# Tuning an antibody Fv against the MAP3K20 SAM domain

The target was the SAM domain of human mitogen-activated protein kinase kinase kinase 20 (MAP3K20). The site was mostly helical, with exposed leucines and isoleucines lying among basic side chains and a short acidic stretch. All structures and binding outcomes here came from computation, and none was measured.

Target sequence: WTEDDVYCWVQQLVRKGDSSAEMSVYASLFKENNITGKRLLLLEEEDLKDMGIVSKGHIIHFKSAIEKLTHD

Starting Fv: VH: QVQLVQSGAEVKKPGSSVKVSCKASGGDFETLFIHWVRQAPGQGLEWMGIIKPIFDTIYYNQRFKGRVTITADESTSTAYMELSSLRSEDTAVYYCARGYYFLFTNYGLDVWGQGTLVTVSS VL: DIVMTQTPLSLSVTPGQPASISCRSSQSVLDLFGKNQLHWYLQKPGQSPQLLIYEGSNRASGVPDRFSGSGSGTDFTLKISRVEAEDVGVYYCMQLRERPYTFGQGTKLEIK

In silico complex, binder last:
Amino acid sequence: WTEDDVYCWVQQLVRKGDSSAEMSVYASLFKENNITGKRLLLLEEEDLKDMGIVSKGHIIHFKSAIEKLTHD
Amino acid sequence: QVQLVQSGAEVKKPGSSVKVSCKASGGDFETLFIHWVRQAPGQGLEWMGIIKPIFDTIYYNQRFKGRVTITADESTSTAYMELSSLRSEDTAVYYCARGYYFLFTNYGLDVWGQGTLVTVSS
Amino acid sequence: DIVMTQTPLSLSVTPGQPASISCRSSQSVLDLFGKNQLHWYLQKPGQSPQLLIYEGSNRASGVPDRFSGSGSGTDFTLKISRVEAEDVGVYYCMQLRERPYTFGQGTKLEIK
């Protein structure tokens, strides 16, 4: 996955109760930090926080979404 | 298999600097998270910092007050730790170690270099 | 900084007998994903440290099943069901929950 593929994927992540505006901000953070598909699999909680993603619910959501990508 | 081979022992004067190298073989260097840990004679282990080449990020233990600089050279698959303004208390064995992280699992510091003795004496 | 406290600081064990080492953290090392960021290492005499247990209870590759880790949050235990001569050295717990990462003081294991 390219940076643009990750960007689009993050924008399409919708958690019940989250606004699409919040996901657009997060998609921009992933792109600004050059997160490719390879890098996506190596992210730790502290890396997400250092990028500016501080919501515990969003961090947990990203973990679940990334794990789902590694399934068939 | 990832292996880490460190540079040889060094004897230094107080106030000088030392740069220890850690050459990695096996695996993809940019994905290696390289920690630096030191051990004074007869003492425990002390974490100094970590470099994550793939993210171009470096974190330091602030206990060293900006005296430590960690770098990496991807072309040679080598990480470096430089400690400046050396004191006798900096006499220690310096280790590099690979931290293995994948899919939100921390597998720990599972590969260690052989250690580099740095002796600081007047 | 998270302070890691090990007890005992040394122990002497008859071969074939069990051993138990405690590690207590000043703050919880449980992360947002339910993983305890607590790891155990053995440093045999004259050697580099080697990983024994990761994330509280998982044995690293090649580690004998007589080693086990347990605990959660702030209180952790490393157990050796039957101590062998090759187990001598210093055992360290390490937290990887929060920078700066920190080790316990070490527990020296000797054979009686």

Binder residues are marked HC (heavy chain) or LC (light chain), and numbering is sequential along each chain rather than by an antibody scheme.

In the starting model, CDR-H1 faced target K38 and L42, while CDR-H2 covered target R39, L42 and L43 and reached the acidic E44 and D47. CDR-H3 lay against target L41, K63, I66 and T70. The light chain met target E45 and E46 and the helix carrying I59 and I60.

## CDR-H2 and its neighbors

Candidate 1 made two swaps, HC K52->R/F102->L. HC K52 had formed salt bridges with target E44 and D47, and HC F102 had rested against target L41. The pair scored above the starting design and became the running best.

Both new residues kept the same partners. Elsewhere, HC T31 reached target K38 and HC F104 reached target L48, while HC Y59 let go of target D50 and LC R99 lost its salt bridge to target E46. Arginine's broad guanidinium group may span two carboxylates well, and leucine may be enough to cover target L41, but neither swap could be credited alone.

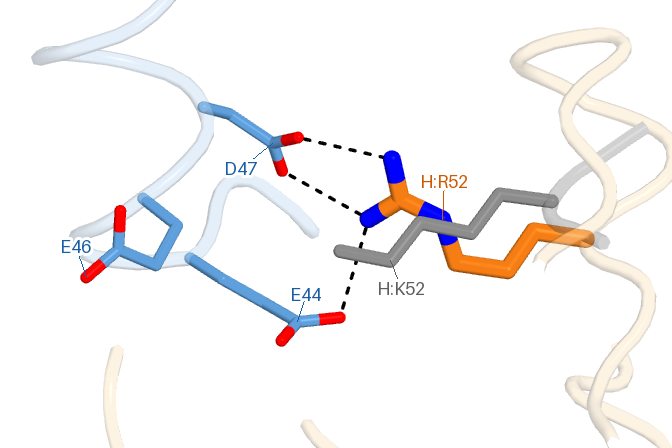
HC K52->R near target E44, E46 and D47, with the old side chain in gray, the new one in orange and target residues in blue. Throughout, dashed lines are the polar contacts of just the one model drawn; some don't hold up in repeat predictions, and the text doesn't count them.

Candidate 2 tried HC F55->Y/Y101->K. HC F55 had sat against target R39, L42 and L43, and HC Y101 against target E44. This combination was predicted to destabilize the complex and was dropped.

The model could not place the binder reliably, so there were no new contacts to read. A lysine near target E44 looked reasonable on charge alone, whereas a hydroxyl might have been costly to bury against two leucines. Either swap could have been responsible.

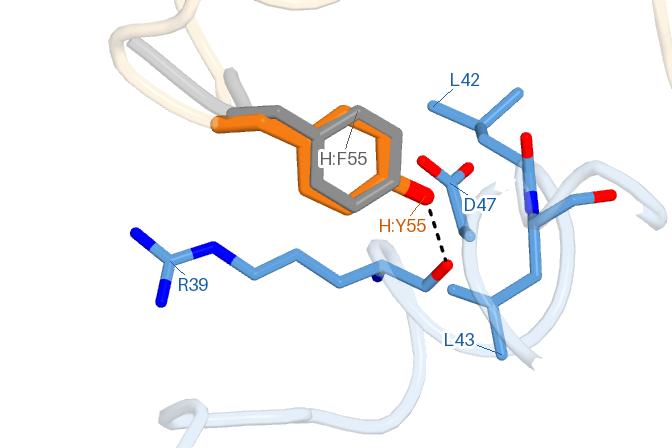
HC F55->Y with target R39, L42, L43 and D47.

## The light-chain loops and the CDR-H2 tip

In candidate 3, LC E98->Q removed a charge from a CDR-L3 residue that had no lasting contact with the target. It scored about level with the running best and was not kept. The glutamine found no steady partner either, which probably explained why the charge mattered so little.

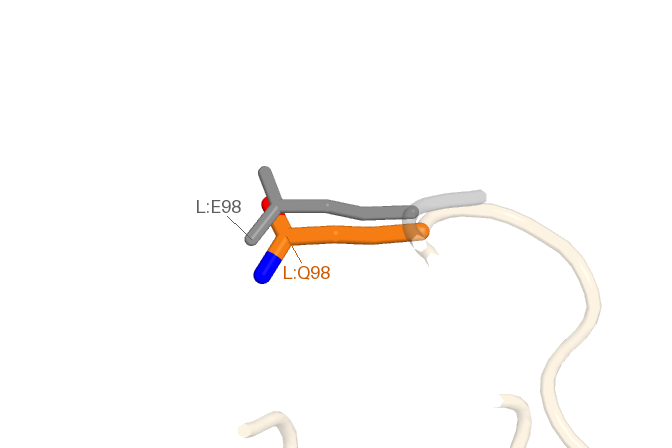
LC E98->Q, with no target residue close enough to be drawn.

Candidate 4 changed only HC F55->I, replacing the ring that lay on target R39, L42 and L43. It was expected to be a weaker binder, so the phenylalanine stayed.

No dependable pose emerged, but this time the loss belonged to a single swap. Hydrophobicity alone was apparently not enough. A flat, nonpolar ring may fit across the target's arginine and leucines in a way that a shorter, branched side chain cannot.

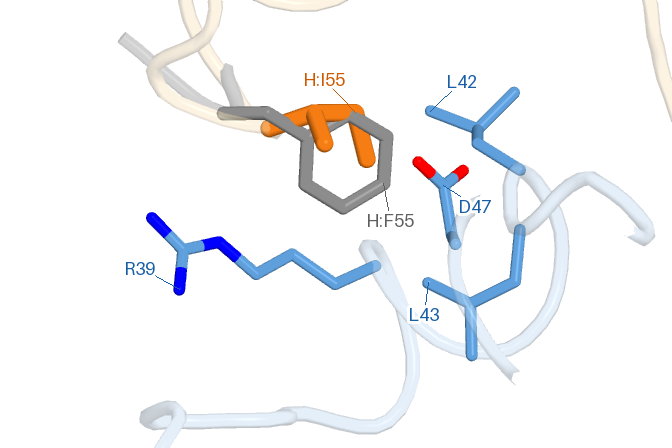
HC F55->I with target R39, L42, L43 and D47.

Candidate 5 was LC L32->I in CDR-L1. The leucine had touched target E45, K56, I59 and I60, and its backbone had hydrogen-bonded to E45. Predicted stability was essentially unchanged, and the running best stood.

Isoleucine still met target E45, K56 and I59, though it lacked the I60 contact and the hydrogen bond. LC F33 also slipped off target E45. A hydrophobic group of the same size seemed to cover this patch adequately despite those losses.

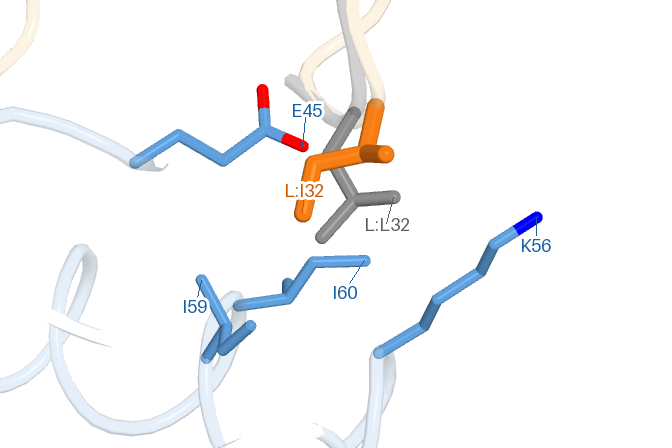
LC L32->I beside target E45, K56, I59 and I60.

## Charged contacts and hydrophobic patches

Candidate 6 combined HC E30->R/R52->K. HC E30 had paired with target K38, and HC R52 with target E44 and D47. The result scored below the running best and was discarded.

HC K52 kept both salt bridges, but HC R30 gave up the pairing with target K38 and sat near the like charge of target R39. Contacts shifted elsewhere too: HC I54 left target K38 and HC F104 left target L43 and E44, while HC Y59 regained its hydrogen bond to target D50. Repulsion at the basic edge of the site was the likeliest cause, although the charge reversal was not tested alone.

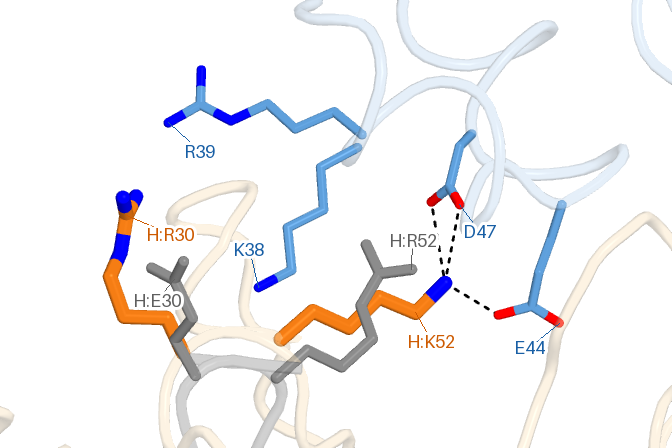
HC E30->R/R52->K with target K38, R39, E44 and D47.

Candidate 7 redistributed bulk in CDR-H3 with HC L103->W/F104->L. HC L103 had touched target L41 and T70 and shared a backbone-to-backbone hydrogen bond with L41. HC F104 had nestled among target L43, E44, L48, K63 and I66. The swaps were predicted to destabilize the complex, and neither was carried forward.

The tryptophan kept the old contacts and added target I66 and L69, but HC L104 retained only target K63 and I66. HC L102 also lost target L41, and LC F33 lost target I60. The smaller residue may have underfilled the space the ring had occupied, the tryptophan may have displaced its neighbors, or both.

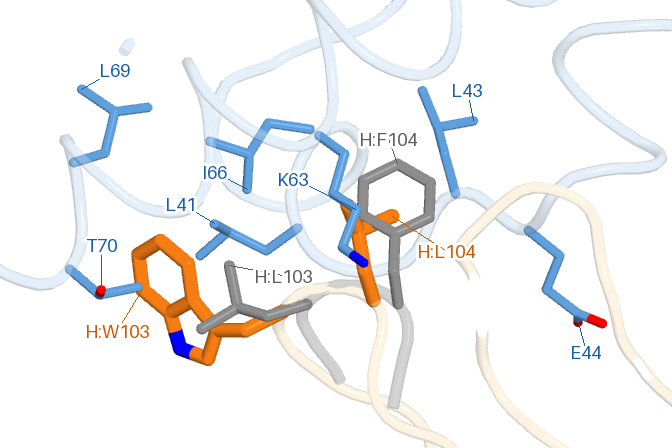
HC L103->W/F104->L among target L41, L43, E44, K63, I66, L69 and T70.

Candidate 8 altered both chains, with HC F55->L/LC L32->R. The HC ring had covered target R39, L42 and L43, and the LC leucine had lain along target E45, K56, I59 and I60. This one scored far below the running best and was set aside.

Its pose was too uncertain to interpret. Removing the HC ring had already hurt in candidate 4. The LC arginine may have added to the damage by bringing a positive charge next to target K56 and two isoleucines, even with target E45 nearby.

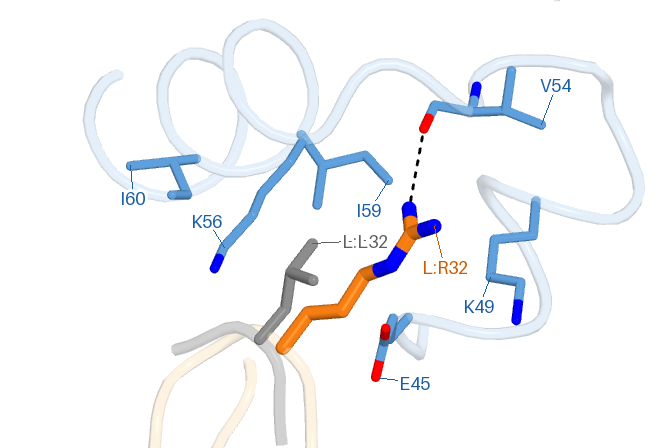
LC L32->R with target E45, K49, V54, K56, I59 and I60.

## Around target L42 and E44

Candidate 9 added a hydroxyl through HC F33->Y, where the phenylalanine had only grazed target L42 and E44. It was expected to bind about as well as the running best and was not adopted.

The tyrosine hydrogen-bonded to the backbone of target L42, and LC R99 recovered its salt bridge to target E46, while HC E30 lost its bridge to target K38. These changes may have cancelled out. A new hydrogen bond also often gains little, because both partners must first give up water.

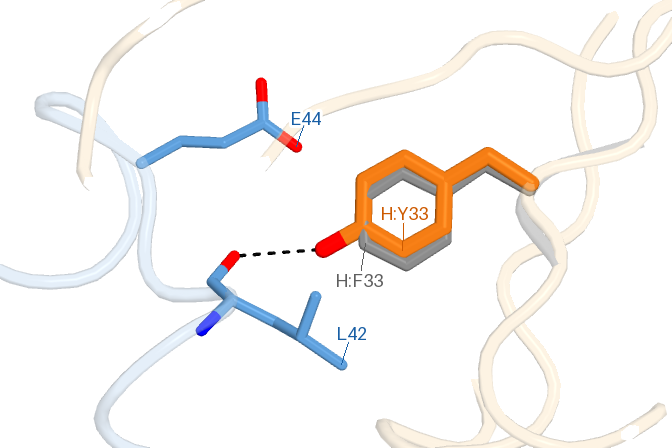
HC F33->Y next to target L42 and E44.

For candidate 10, HC Y101->N replaced the ring that had leaned on target E44. It scored much the same, leaving the running best in place. Asparagine hydrogen-bonded to that same glutamate, suggesting that a small polar contact could stand in for aromatic packing here.

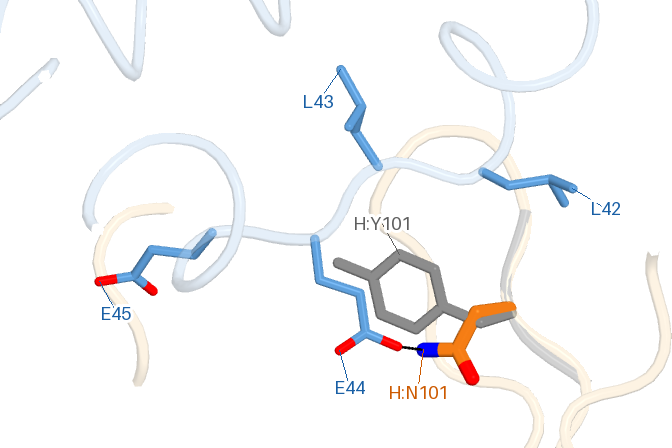
HC Y101->N with target L42, L43, E44 and E45.

Candidate 11 was HC T31->R, at a CDR-H1 position that had touched target K38 and L42. The prediction was for a weaker binder, so threonine was retained.

Arginine kept only the contact with target L42. Target K38 also lost its salt bridge to HC D28 and its packing with HC I54. HC R52 lost its bridge to target E44 and gained a hydrogen bond to the backbone of target L42. A long cationic side chain probably suited this basic edge poorly, in line with candidate 6.

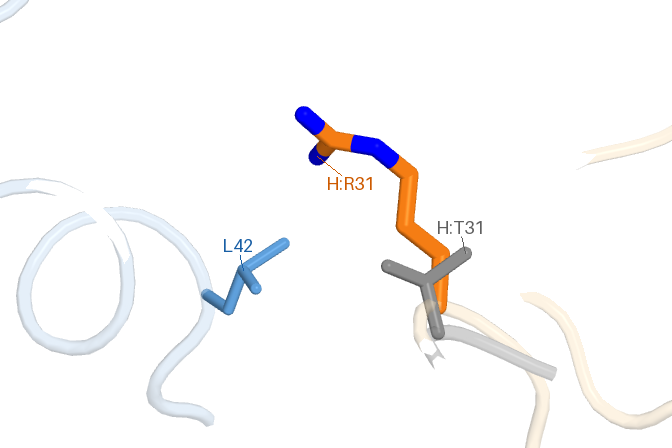
HC T31->R near target L42, with the old binder laid onto the new pose.

Candidate 12 made two conservative swaps, HC R52->K/I54->V. HC R52 had bridged target E44 and D47, while HC I54 had contacted target K38, R39 and L42, with a backbone hydrogen bond to R39. The pair was predicted neither to stabilize nor to destabilize the complex appreciably, and was not kept.

Lysine preserved both salt bridges, and valine preserved everything except the contact with target K38. HC E30 and HC T31 also lost that lysine, while HC F55 gained target I35 and D47. Either positive residue thus seemed workable at HC 52, a reason not to attribute candidate 1 to arginine alone.

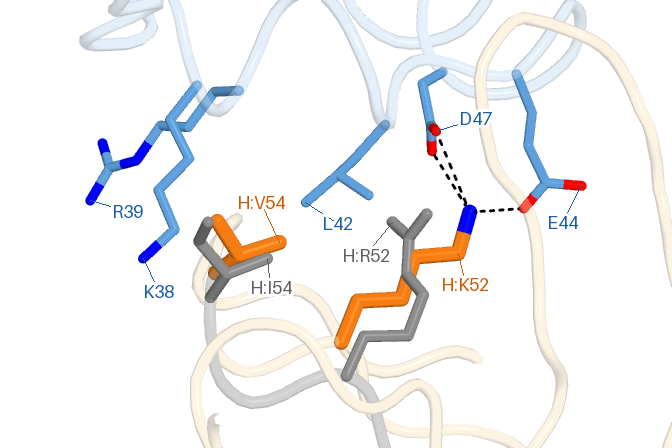
HC R52->K/I54->V with target K38, R39, L42, E44 and D47.

## The heavy-chain loop backbones

Candidate 13 removed a side chain altogether with HC L103->G. The leucine had rested on target L41 and T70, with its backbone hydrogen-bonded to that of L41. The swap was predicted to stabilize the complex, and this design became the running best.

Glycine kept only the backbone hydrogen bond. Two like-charge encounters also disappeared, LC D31 with target E45 and LC R97 with target K49. Less bulk and more backbone freedom may have let the Fv settle more comfortably. That reading also fitted candidate 7, where tryptophan at this position was part of a losing pair.

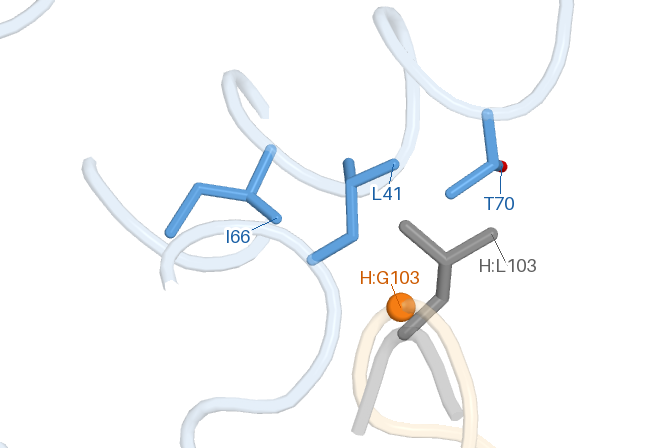
HC L103->G beside target L41, I66 and T70.

Candidate 14 introduced HC P53->I/G99->Q, in CDR-H2 and CDR-H3 respectively. Neither original residue had been in steady contact with the target. The pair scored above the running best, and both swaps were carried forward.

The new side chains made no stable target contacts either. However, HC F33 now packed against target L42, and HC Y101 both touched target L43 and hydrogen-bonded to its backbone, while LC R97 lost its salt bridge to target E45. Proline and glycine strongly influence loop shape, so an indirect effect was plausible, but the contacts did not establish the cause or which swap mattered.

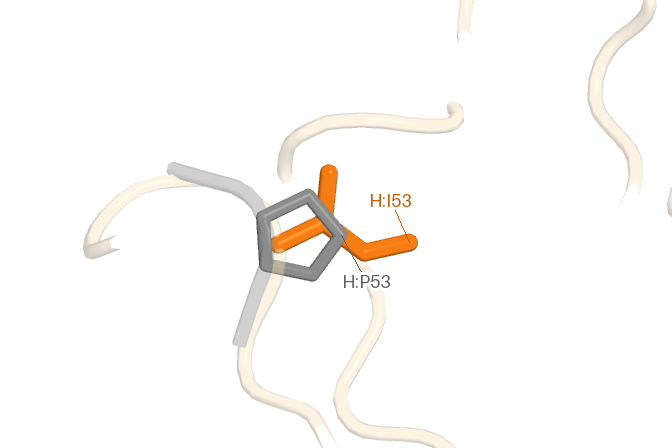
HC P53->I, with no target residue near enough to be shown.

## The interface as a whole

Candidate 14 was the best overall, carrying HC K52->R/P53->I/G99->Q/F102->L/L103->G and an unchanged light chain. It scored far above the starting design, although confidence in its predicted interface was only moderate.

Final Fv: VH: QVQLVQSGAEVKKPGSSVKVSCKASGGDFETLFIHWVRQAPGQGLEWMGIIRIIFDTIYYNQRFKGRVTITADESTSTAYMELSSLRSEDTAVYYCARQYYLGFTNYGLDVWGQGTLVTVSS VL: DIVMTQTPLSLSVTPGQPASISCRSSQSVLDLFGKNQLHWYLQKPGQSPQLLIYEGSNRASGVPDRFSGSGSGTDFTLKISRVEAEDVGVYYCMQLRERPYTFGQGTKLEIK

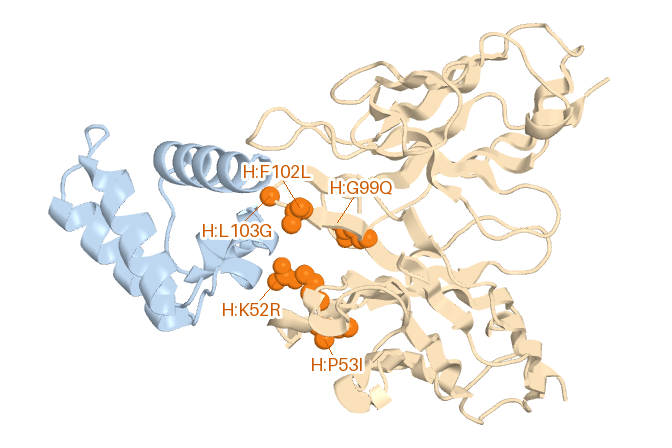
The whole final complex, with the target in pale blue, the binder in pale orange and side chains that differ from the start as orange spheres.

The predictions favored phenylalanine at HC 55, over target R39, L42 and L43. Every candidate that replaced it fared worse, though only isoleucine was tested alone. With less direct evidence, they also favored phenylalanine at HC 104, between target L43 and I66. Around those rings, the preferred designs had a positive residue at HC 52 facing target E44 and D47, and an aliphatic residue at LC 32 against target I59.

At HC 103, glycine was preferred, keeping the backbone hydrogen bond to target L41 without the bulk. HC I53 and HC Q99 were favored as a pair, as were HC R52 and HC L102. Tyrosine at HC 33, asparagine at HC 101 and glutamine at LC 98 were tolerated without gain.

Near target K38 and R39, the predictions favored a CDR-H1 with acidic residues and a small side chain at HC 31. The changes they argued against were arginine at HC 30 or HC 31, loss of the HC 55 ring and, more tentatively, arginine at LC 32 or moving bulk from HC 104 to HC 103.